Engineer: This site asks a binder to satisfy the backbone hydrogen bonds of a strand while also covering a helical surface that mixes greasy and charged side chains. The target is a thioesterase family protein from Gammaproteobacteria, possibly just one domain of it, and the binder is a 78-residue minibinder.

Target sequence: MRVTMPTPEQVRQLPELARVRVPKEWEDMNGHVNVKHHLTMYDLTSDPLLELLGISEEWVRTQRVGLFDLEHHIWFLQEVHVGEEISLFLRFTARNEKRVQGHVFLLNITHDRLASVVEFVSAAADLDARRTVPLPVVVANGIDVLMARQRALDWTAPPSGAISI

Starting binder: NPYGATYEITVDEDSAELVAILSQVKTKEDLYDAVGRLVDLFRRRAGLPSSEPIEVHIKRLGGPTKFKVIIRWRKPSQ

Structure prediction before any mutation:
């Protein structure tokens, strides 16, 4: 059974983290843009996500803590093409002391259609030792604020059934 | 299961094509490239067009190059 996706109008209610115009370099010999580039676009949300939480690049460098993805569930829904504009929107859905779960929605704004959705689980990690640590308080608090705002929305993020924290 | 296939990404895979794809994964960018190539391989073997919706699940396992990758096609309702 396919999971019901939110509409483009519903997705636009979320924080927009990035916007990408699909470059010519992503097109292969057959005129297709490989799905790996959807994951490349997903990666562009990393720094804007920290900024959304109020976390500076300097703080990350001095504290030596980052967020690392442990698990993904990806829906590749529709192809993208050169010149189309893709916007990336974030919804956090859960967290505990060490982990956070959420979704990034890749919306093709040129055609008003979802291109893909990435459900993720991330953990905080010591950048030097490469070991998980509890979410820093500033990170956990920022996530909680966003989840509280998003609780007012009249739709729920699509469950993969494969990810839990 | 007619709706999907499961791959574990390790350097020990039996298929030469899978081994070639998996042996190159050292970075996150390599993993994304591997996922793209695995999806292409799955679509080719299943006779699916490049536009067909596909789900991919990726989970880190222990070890430096160990990932579980599950590729699933959910056939649309009739």
């Amino acid at each position: 059974m396919r999971v019901t996706m939110p509409t483009p109008e519903q997705v636009r209610q979320l924080p927009e983290l990035a916007r990408v115009r699909v470059p010519k370099e992503w097109e292969d010999m057959n005129g297709h843009v490989n799905v790996k580039h959807h994951l490349t676009m997903y990666d562009l949300t990393s720094d804007p996500l920290l900024e959304l939480l109020g976390i500076s690049e300097e703080w990350v460098r001095t504290q030596r803590v980052g967020l690392f993805d442990l698990e993904h569930h990806i829906w590749f829904l529709q192809e993208v093409h050169v010149g189309e504009e893709i916007s990336l929107f974030l919804r956090f859905t859960a967290r505990n002391e060490k982990r956070v779960q959420g979704h990034v929605f890749l919306l093709n704004i040129t055609h008003d259609r979802l291109a893909s959705v990435v459900e993720f689980v991330s953990a905080a990690a010591d950048l030097d030792a490469r070991r998980t640590v509890p979410l820093p308080v500033v990170v956990a608090n920022g996530i909680d604020v966003l989840m509280a705002r998003q609780r007012a929305l009249d739709w729920t993020a699509p469950p993969s059934g494969a990810i839990s924290i | 299961n007619p709706y999907g296939a499961t791959y574990e990404i390790t350097v020990d895979e039996d298929s030469a094509e899978l081994v070639a794809i998996l042996s190159q994964v050292k970075t996150k960018e390599d993993l994304y490239d591997a996922v793209g190539r695995l999806v292409d391989l799955f679509r080719r073997r299943a006779g699916l067009p490049s536009s067909e919706p596909i789900e991919v699940h990726i989970k880190r396992l222990g070890g430096p190059t160990k990932f579980k990758v599950i590729i699933r096609w959910r056939k649309p309702s009739q």

How do the two meet?

Analyst: Every structure and outcome here is a computed prediction, with no lab measurement behind it. The binder's third strand, from Ile54 to Arg60, pairs with the target strand running from Leu70 to Phe76. Its first helix lies against target Asn34, Val35, Lys36, Leu39, Thr40 and Asp43. This design is the baseline until a step improves on it.

Engineer: What is the net effect on binding of S51N/R74W?

Analyst: A predicted net loss. In a binder loop, Asn51 settles against target Glu79, which Ser51 only grazes. On the fourth strand, Arg74 has a backbone hydrogen bond to target Arg2, whereas Trp74 spreads over Arg2, Met5, Trp75 and Leu77. New hydrogen bonds form nearby, but binder Ser50 loses its bond to Glu79. Covering more surface evidently isn't enough, though neither swap can be blamed alone.

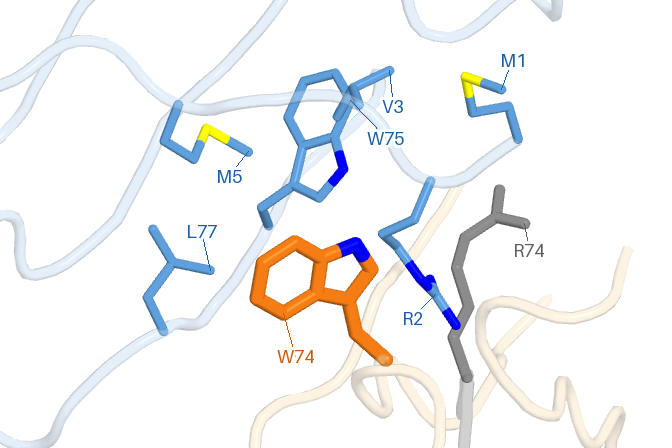
R74W is shown near target Arg2, Met5, Trp75 and Leu77, with the old side chain gray, the new one orange and target residues blue. The close-ups each come from a single predicted structure, whose polar contacts are dashed; only those that persist from model to model count as bonds in the text.

Engineer: What does E55D/R74K do to binding?

Analyst: Negative, by prediction. Binder Glu55, on the pairing strand, hydrogen-bonds to target His73 and rests against His73 and Trp75. The shorter Asp keeps all of that. Lys74 leans on target Arg2 and bonds to the backbone of Met1, replacing the earlier link to Arg2. These contacts offer no clear reason for the decline.

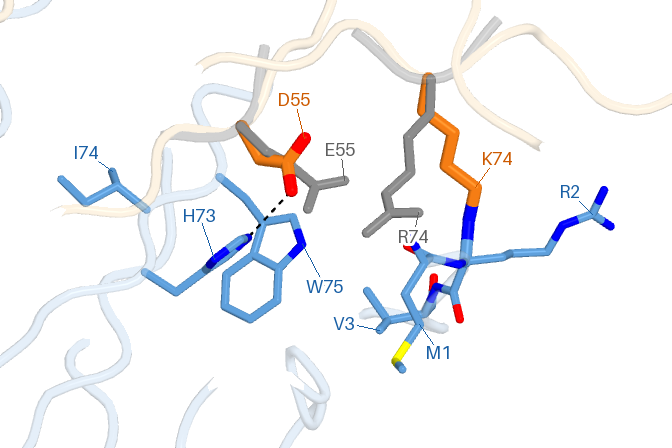
E55D/R74K is shown with target Met1, Arg2, His73 and Trp75.

Engineer: Would E55R/R74K make the binder better?

Analyst: Probably not; the prediction looks worse. Arg55 still reaches target His73 and Trp75 despite the reversed charge, but Lys74 now has no lasting contact. Binder His57 also loses its hydrogen bonds to His73 and the His72 backbone, and its contact with Ile163. A bulky Arg may disturb that neighbour on the same strand face, although R74K, shared with the previous step, could also be responsible.

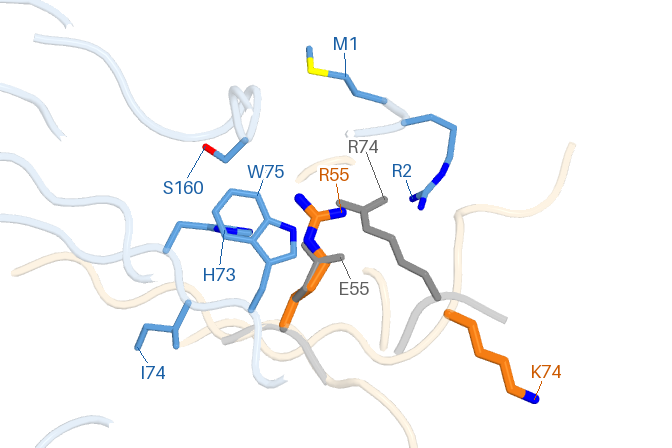
E55R/R74K is shown with target Arg2, His73, Ile74 and Trp75.

Engineer: Does D40E/P76A favour or disfavour binding?

Analyst: It is predicted to do neither. Asp40, on the binder's helix, hydrogen-bonds to target Asn34, while the longer Glu only brushes it. In the binder's tail, Ala76 gives up Pro76's faint touch on target Arg2. I infer that neither contact is essential, and the baseline stays.

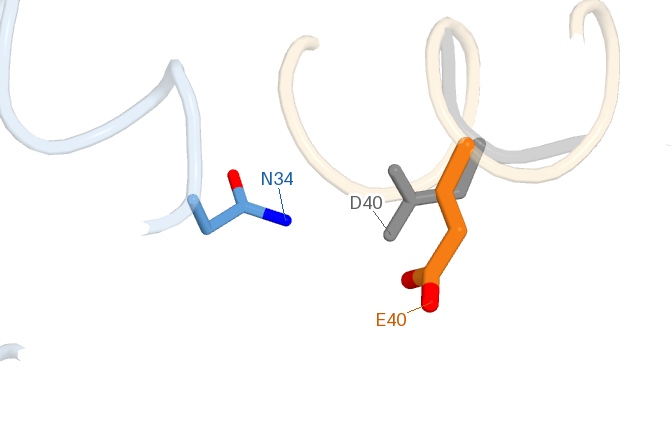
D40E is shown beside target Asn34.

Engineer: Suppose I say Y32D/E55D would impair recognition of the target. True?

Analyst: True, recognition is expected to suffer. The ring of Tyr32, on the binder's helix, covers target Leu39, Thr40 and Asp43. Asp32 keeps only Leu39 and puts a negative charge close to Asp43, a plausible source of repulsion. Asp55 again retains its contacts with target His73 and Trp75, but it belongs to an earlier losing pair too, so it may share the cost.

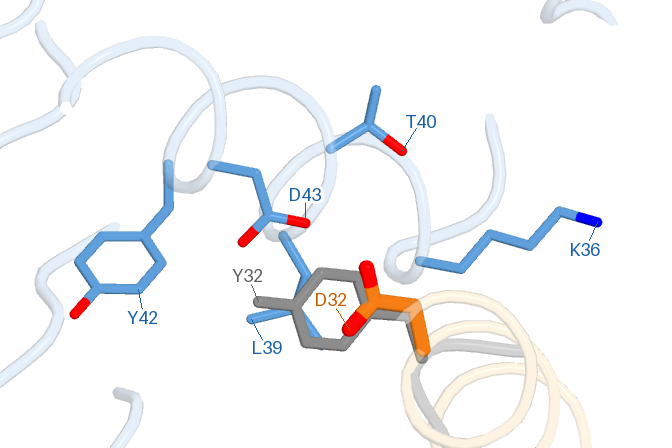
Y32D is shown with target Lys36, Leu39, Thr40 and Asp43.

Engineer: Could D40N/I58V give the binder a tighter hold?

Analyst: No, the modelled hold is looser. Asn40 loses the hydrogen bond to target Asn34, and Val58 keeps the strand's backbone pairing with target His72. Binder Ser50 even gains a bond to target His32. Since Glu40 drops the same Asn34 bond without evident harm, the missing charge or the smaller side chain at 58 may matter more, but this step can't separate them.

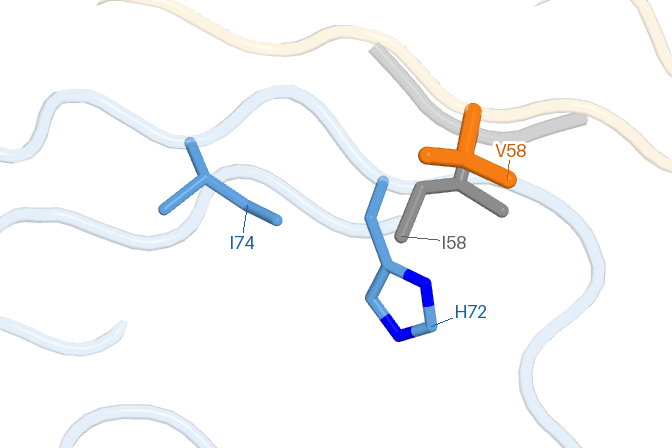
I58V is shown beside target His72 and Ile74.

Engineer: Where does K59Y/P76W leave binding overall?

Analyst: At a net loss, in the prediction. Tyr59 lies against target Glu71 as Lys59 does on the pairing strand, and Trp76 makes fuller contact with target Arg2 than Pro76. Binder His57 adds contact with target His72. Removing a positive charge beside Glu71 may hurt, or the big ring in the tail may be awkward.

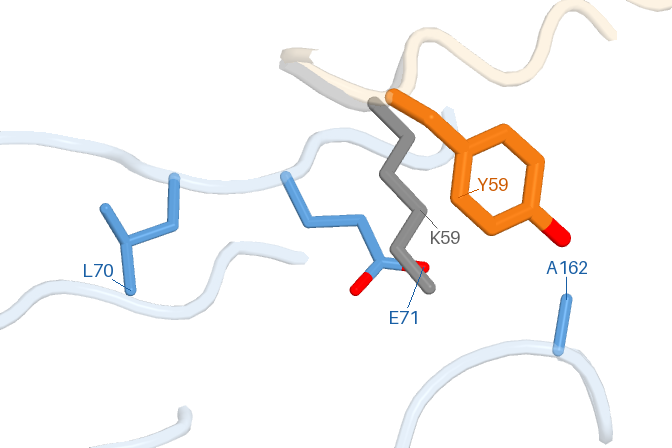
K59Y is shown with target Leu70, Glu71 and Ala162.

Engineer: A verdict on the effect of D33E/R60N?

Analyst: Neutral, as computed. On the binder's helix, Glu33 preserves Asp33's salt bridge to target Lys36 and also rests against it. Asn60 loses Arg60's side-chain contact with target Leu70 but keeps the backbone hydrogen bond. That suggests either acid serves at 33, and that position 60 works mainly through its backbone.

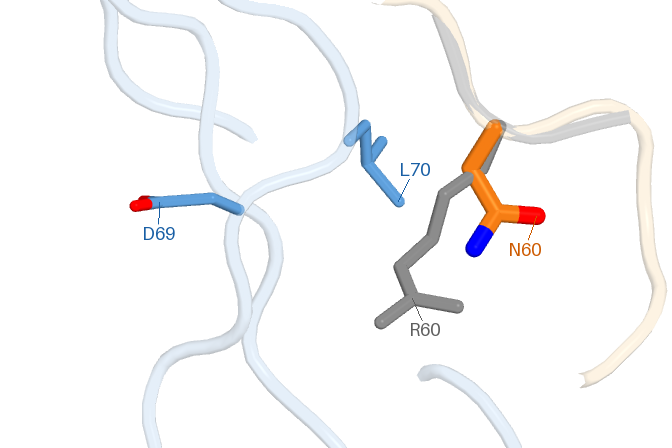
R60N is shown next to target Asp69 and Leu70.

Engineer: Is Y32F/I58L likely to improve the binder?

Analyst: Probably not; it looks unchanged in the prediction. Phe32 covers target Leu39, Thr40 and Asp43 just as Tyr does, so the hydroxyl seems dispensable. Leu58 maintains the backbone bond to target His72 and adds contact with Ile74. Both swaps preserve hydrophobic bulk, which may be why they are tolerated.

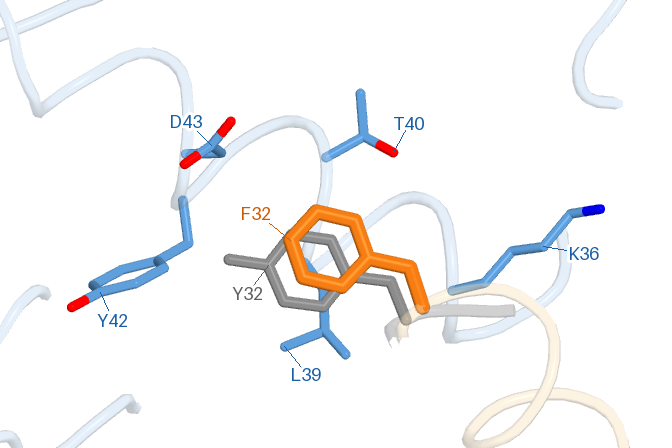
Y32F is shown with target Leu39, Thr40, Tyr42 and Asp43.

Engineer: Does K28H/H57T work for binding or against it?

Analyst: Neither, the model suggests. On the binder's helix, Lys28's salt bridge to target Asp43 becomes a hydrogen bond from His28. His57 bonds to target Glu71, His73 and the His72 backbone and touches Ala162 and Ile163, yet Thr57 retains only the His73 bond. Binder Lys59 picks up a bond to the Ala162 backbone, which may compensate. The tolerance here also cautions against blaming the E55R/R74K result on His57's lost contacts.

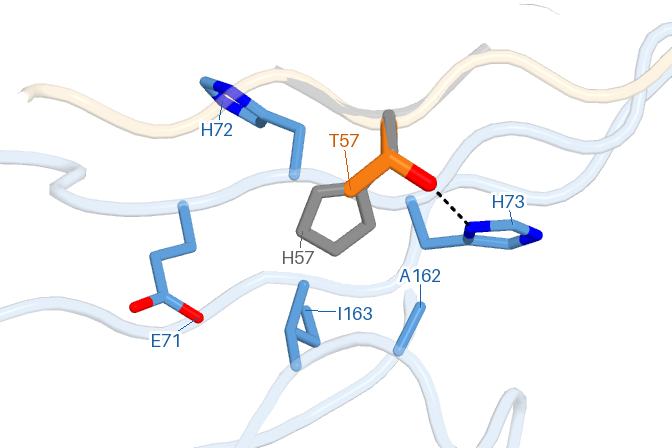
H57T is shown with target Glu71, His72, His73, Ala162 and Ile163.

Engineer: I9S/L18M would impair recognition. Is that true?

Analyst: Not true; recognition is predicted to improve, and this becomes the baseline. Positions 9 and 18 sit on the binder's first and second strands, and neither holds a contact with the target before or after. The interface doesn't explain the gain. An effect on how the binder folds or presents its binding face is possible, but it can't be assigned to either swap.

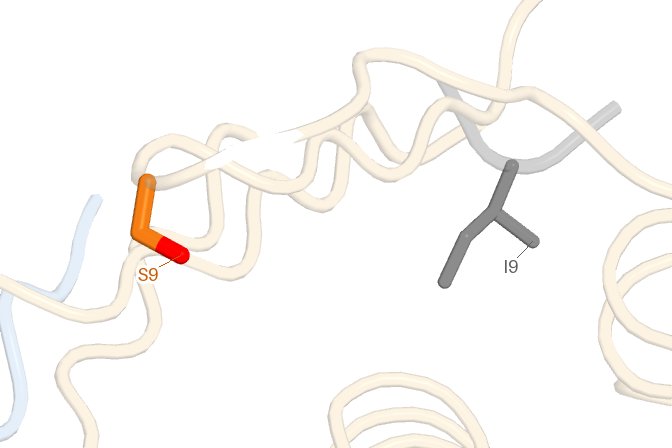
I9S is shown with the old binder laid onto the new pose, and no target residue near enough to draw.

Engineer: Could K26R/F67Y tighten the hold?

Analyst: No, the expected hold stays similar. Binder position 26, in a loop, and position 67, on the fourth strand, stay clear of the target, and both swaps are conservative. Binder Glu52 loses its salt bridge to target Arg2 and Pro76 loses contact with it too, suggesting that those links contribute little. Neither swap is kept.

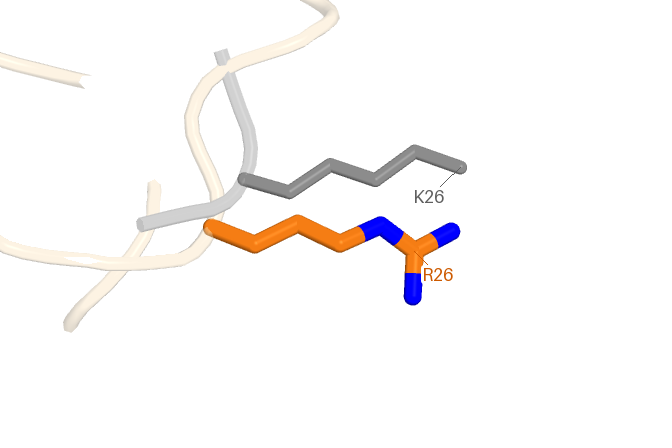
K26R is shown with no target residue near enough to draw.

Engineer: What is the net result of Q24E/K26R?

Analyst: A predicted net gain, so both swaps join I9S/L18M in the baseline. Neither loop residue engages the target, old or new, but contacts shift elsewhere. Binder Ser50 now bonds to and rests against target His32, and Ile54 meets target Phe76. Meanwhile binder Tyr32 loses a hydrogen bond to Asp43, Val35 leaves Phe76, and Glu52 loses its salt bridge to Arg2. The effect looks indirect. K26R brings no gain alongside F67Y, which hints at Glu24 or the combination, but Q24E is never tried alone.

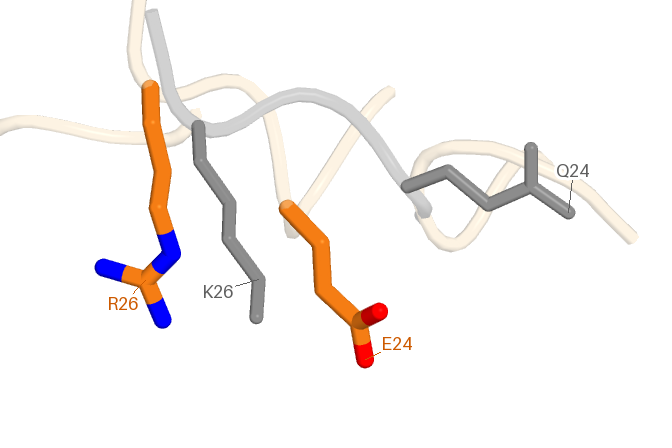
Q24E/K26R is shown with the old binder laid onto the new pose, and no target residue near enough to draw.

Engineer: And G36L/E55H?

Analyst: Negative, says the prediction. Gly36 on the binder's helix just skims target Asn34, Val35 and Lys36, while Leu presses against them. Binder Asp33 loses its salt bridge to Lys36, Asp40 its bond to Asn34, and Ser50 its close fit against target His32. Leucine may be crowding a spot that suits glycine. His55 keeps the contacts with target His73 and Trp75 and adds Met1, but that doesn't clear it of a part in the loss.

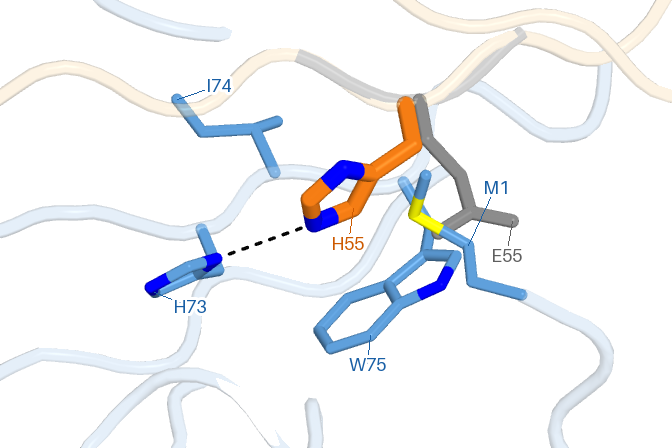
E55H is shown with target Met1, His73, Ile74 and Trp75.

Engineer: Would Y32I/K59R make a better binder?

Analyst: Probably not; predicted binding looks unchanged. Ile32 keeps target Leu39 and trades Thr40 and Asp43 for Lys36, so a ring seems optional. Arg59 stays against target Glu71 and preserves the positive charge. The baseline stands.

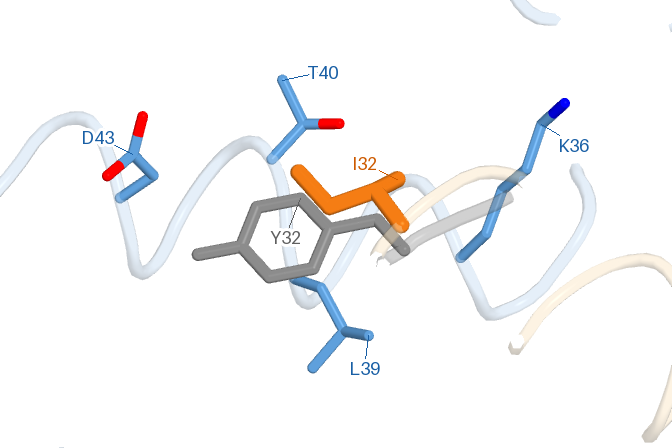
Y32I is shown with target Lys36, Leu39, Thr40 and Asp43.

Engineer: Which design comes out best overall?

Analyst: The one carrying I9S/L18M/Q24E/K26R. It is predicted to be far better than the start, with a confidently modelled interface, although none of its swaps touches the target directly.

Final binder: NPYGATYESTVDEDSAEMVAILSEVRTKEDLYDAVGRLVDLFRRRAGLPSSEPIEVHIKRLGGPTKFKVIIRWRKPSQ

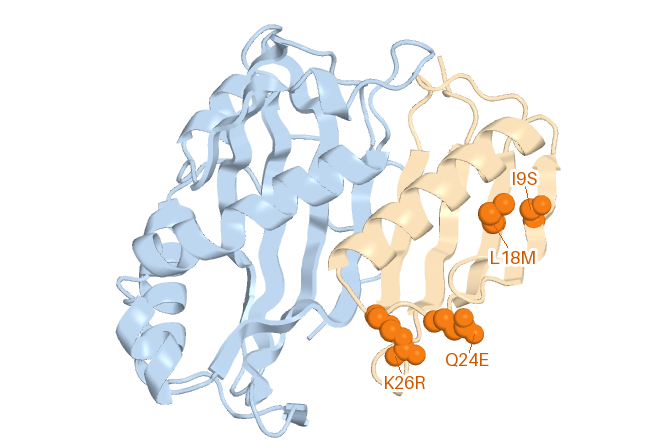
The final complex is shown with the target pale blue, the binder pale orange, and the side chains changed by I9S/L18M/Q24E/K26R as orange spheres.

Engineer: So what does this target want from a binder?

Analyst: The predictions favour a strand whose backbone at binder positions 54, 56, 58 and 60 pairs with target Phe76, Ile74, His72 and Leu70. Hydrophobic Ile54, Val56 and Ile or Leu at 58 cover Phe76 and Ile74. On the other face, they favour keeping Glu55 against His73 and Trp75, a hydrogen-bonding His or Thr at 57, and Lys or Arg at 59 beside Glu71.

On the binder's helix, they favour Tyr, Phe or Ile at 32 over target Leu39, an acid at 33 for Lys36, and Lys or His at 28 for Asp43. Binder Val35 and Val39 supply further greasy contact, and Ser50 in the loop bonds to target His32 and Glu79.

The things to avoid are less certain, because every swap comes with a partner. Losing designs include those with an acid at 32, bulk at 36, Asn40 together with Val58, tryptophan at 74 or 76, or any tested replacement of Glu55 or Arg74. The predictions favour preserving the paired strand and helical patch while exploring positions away from the interface.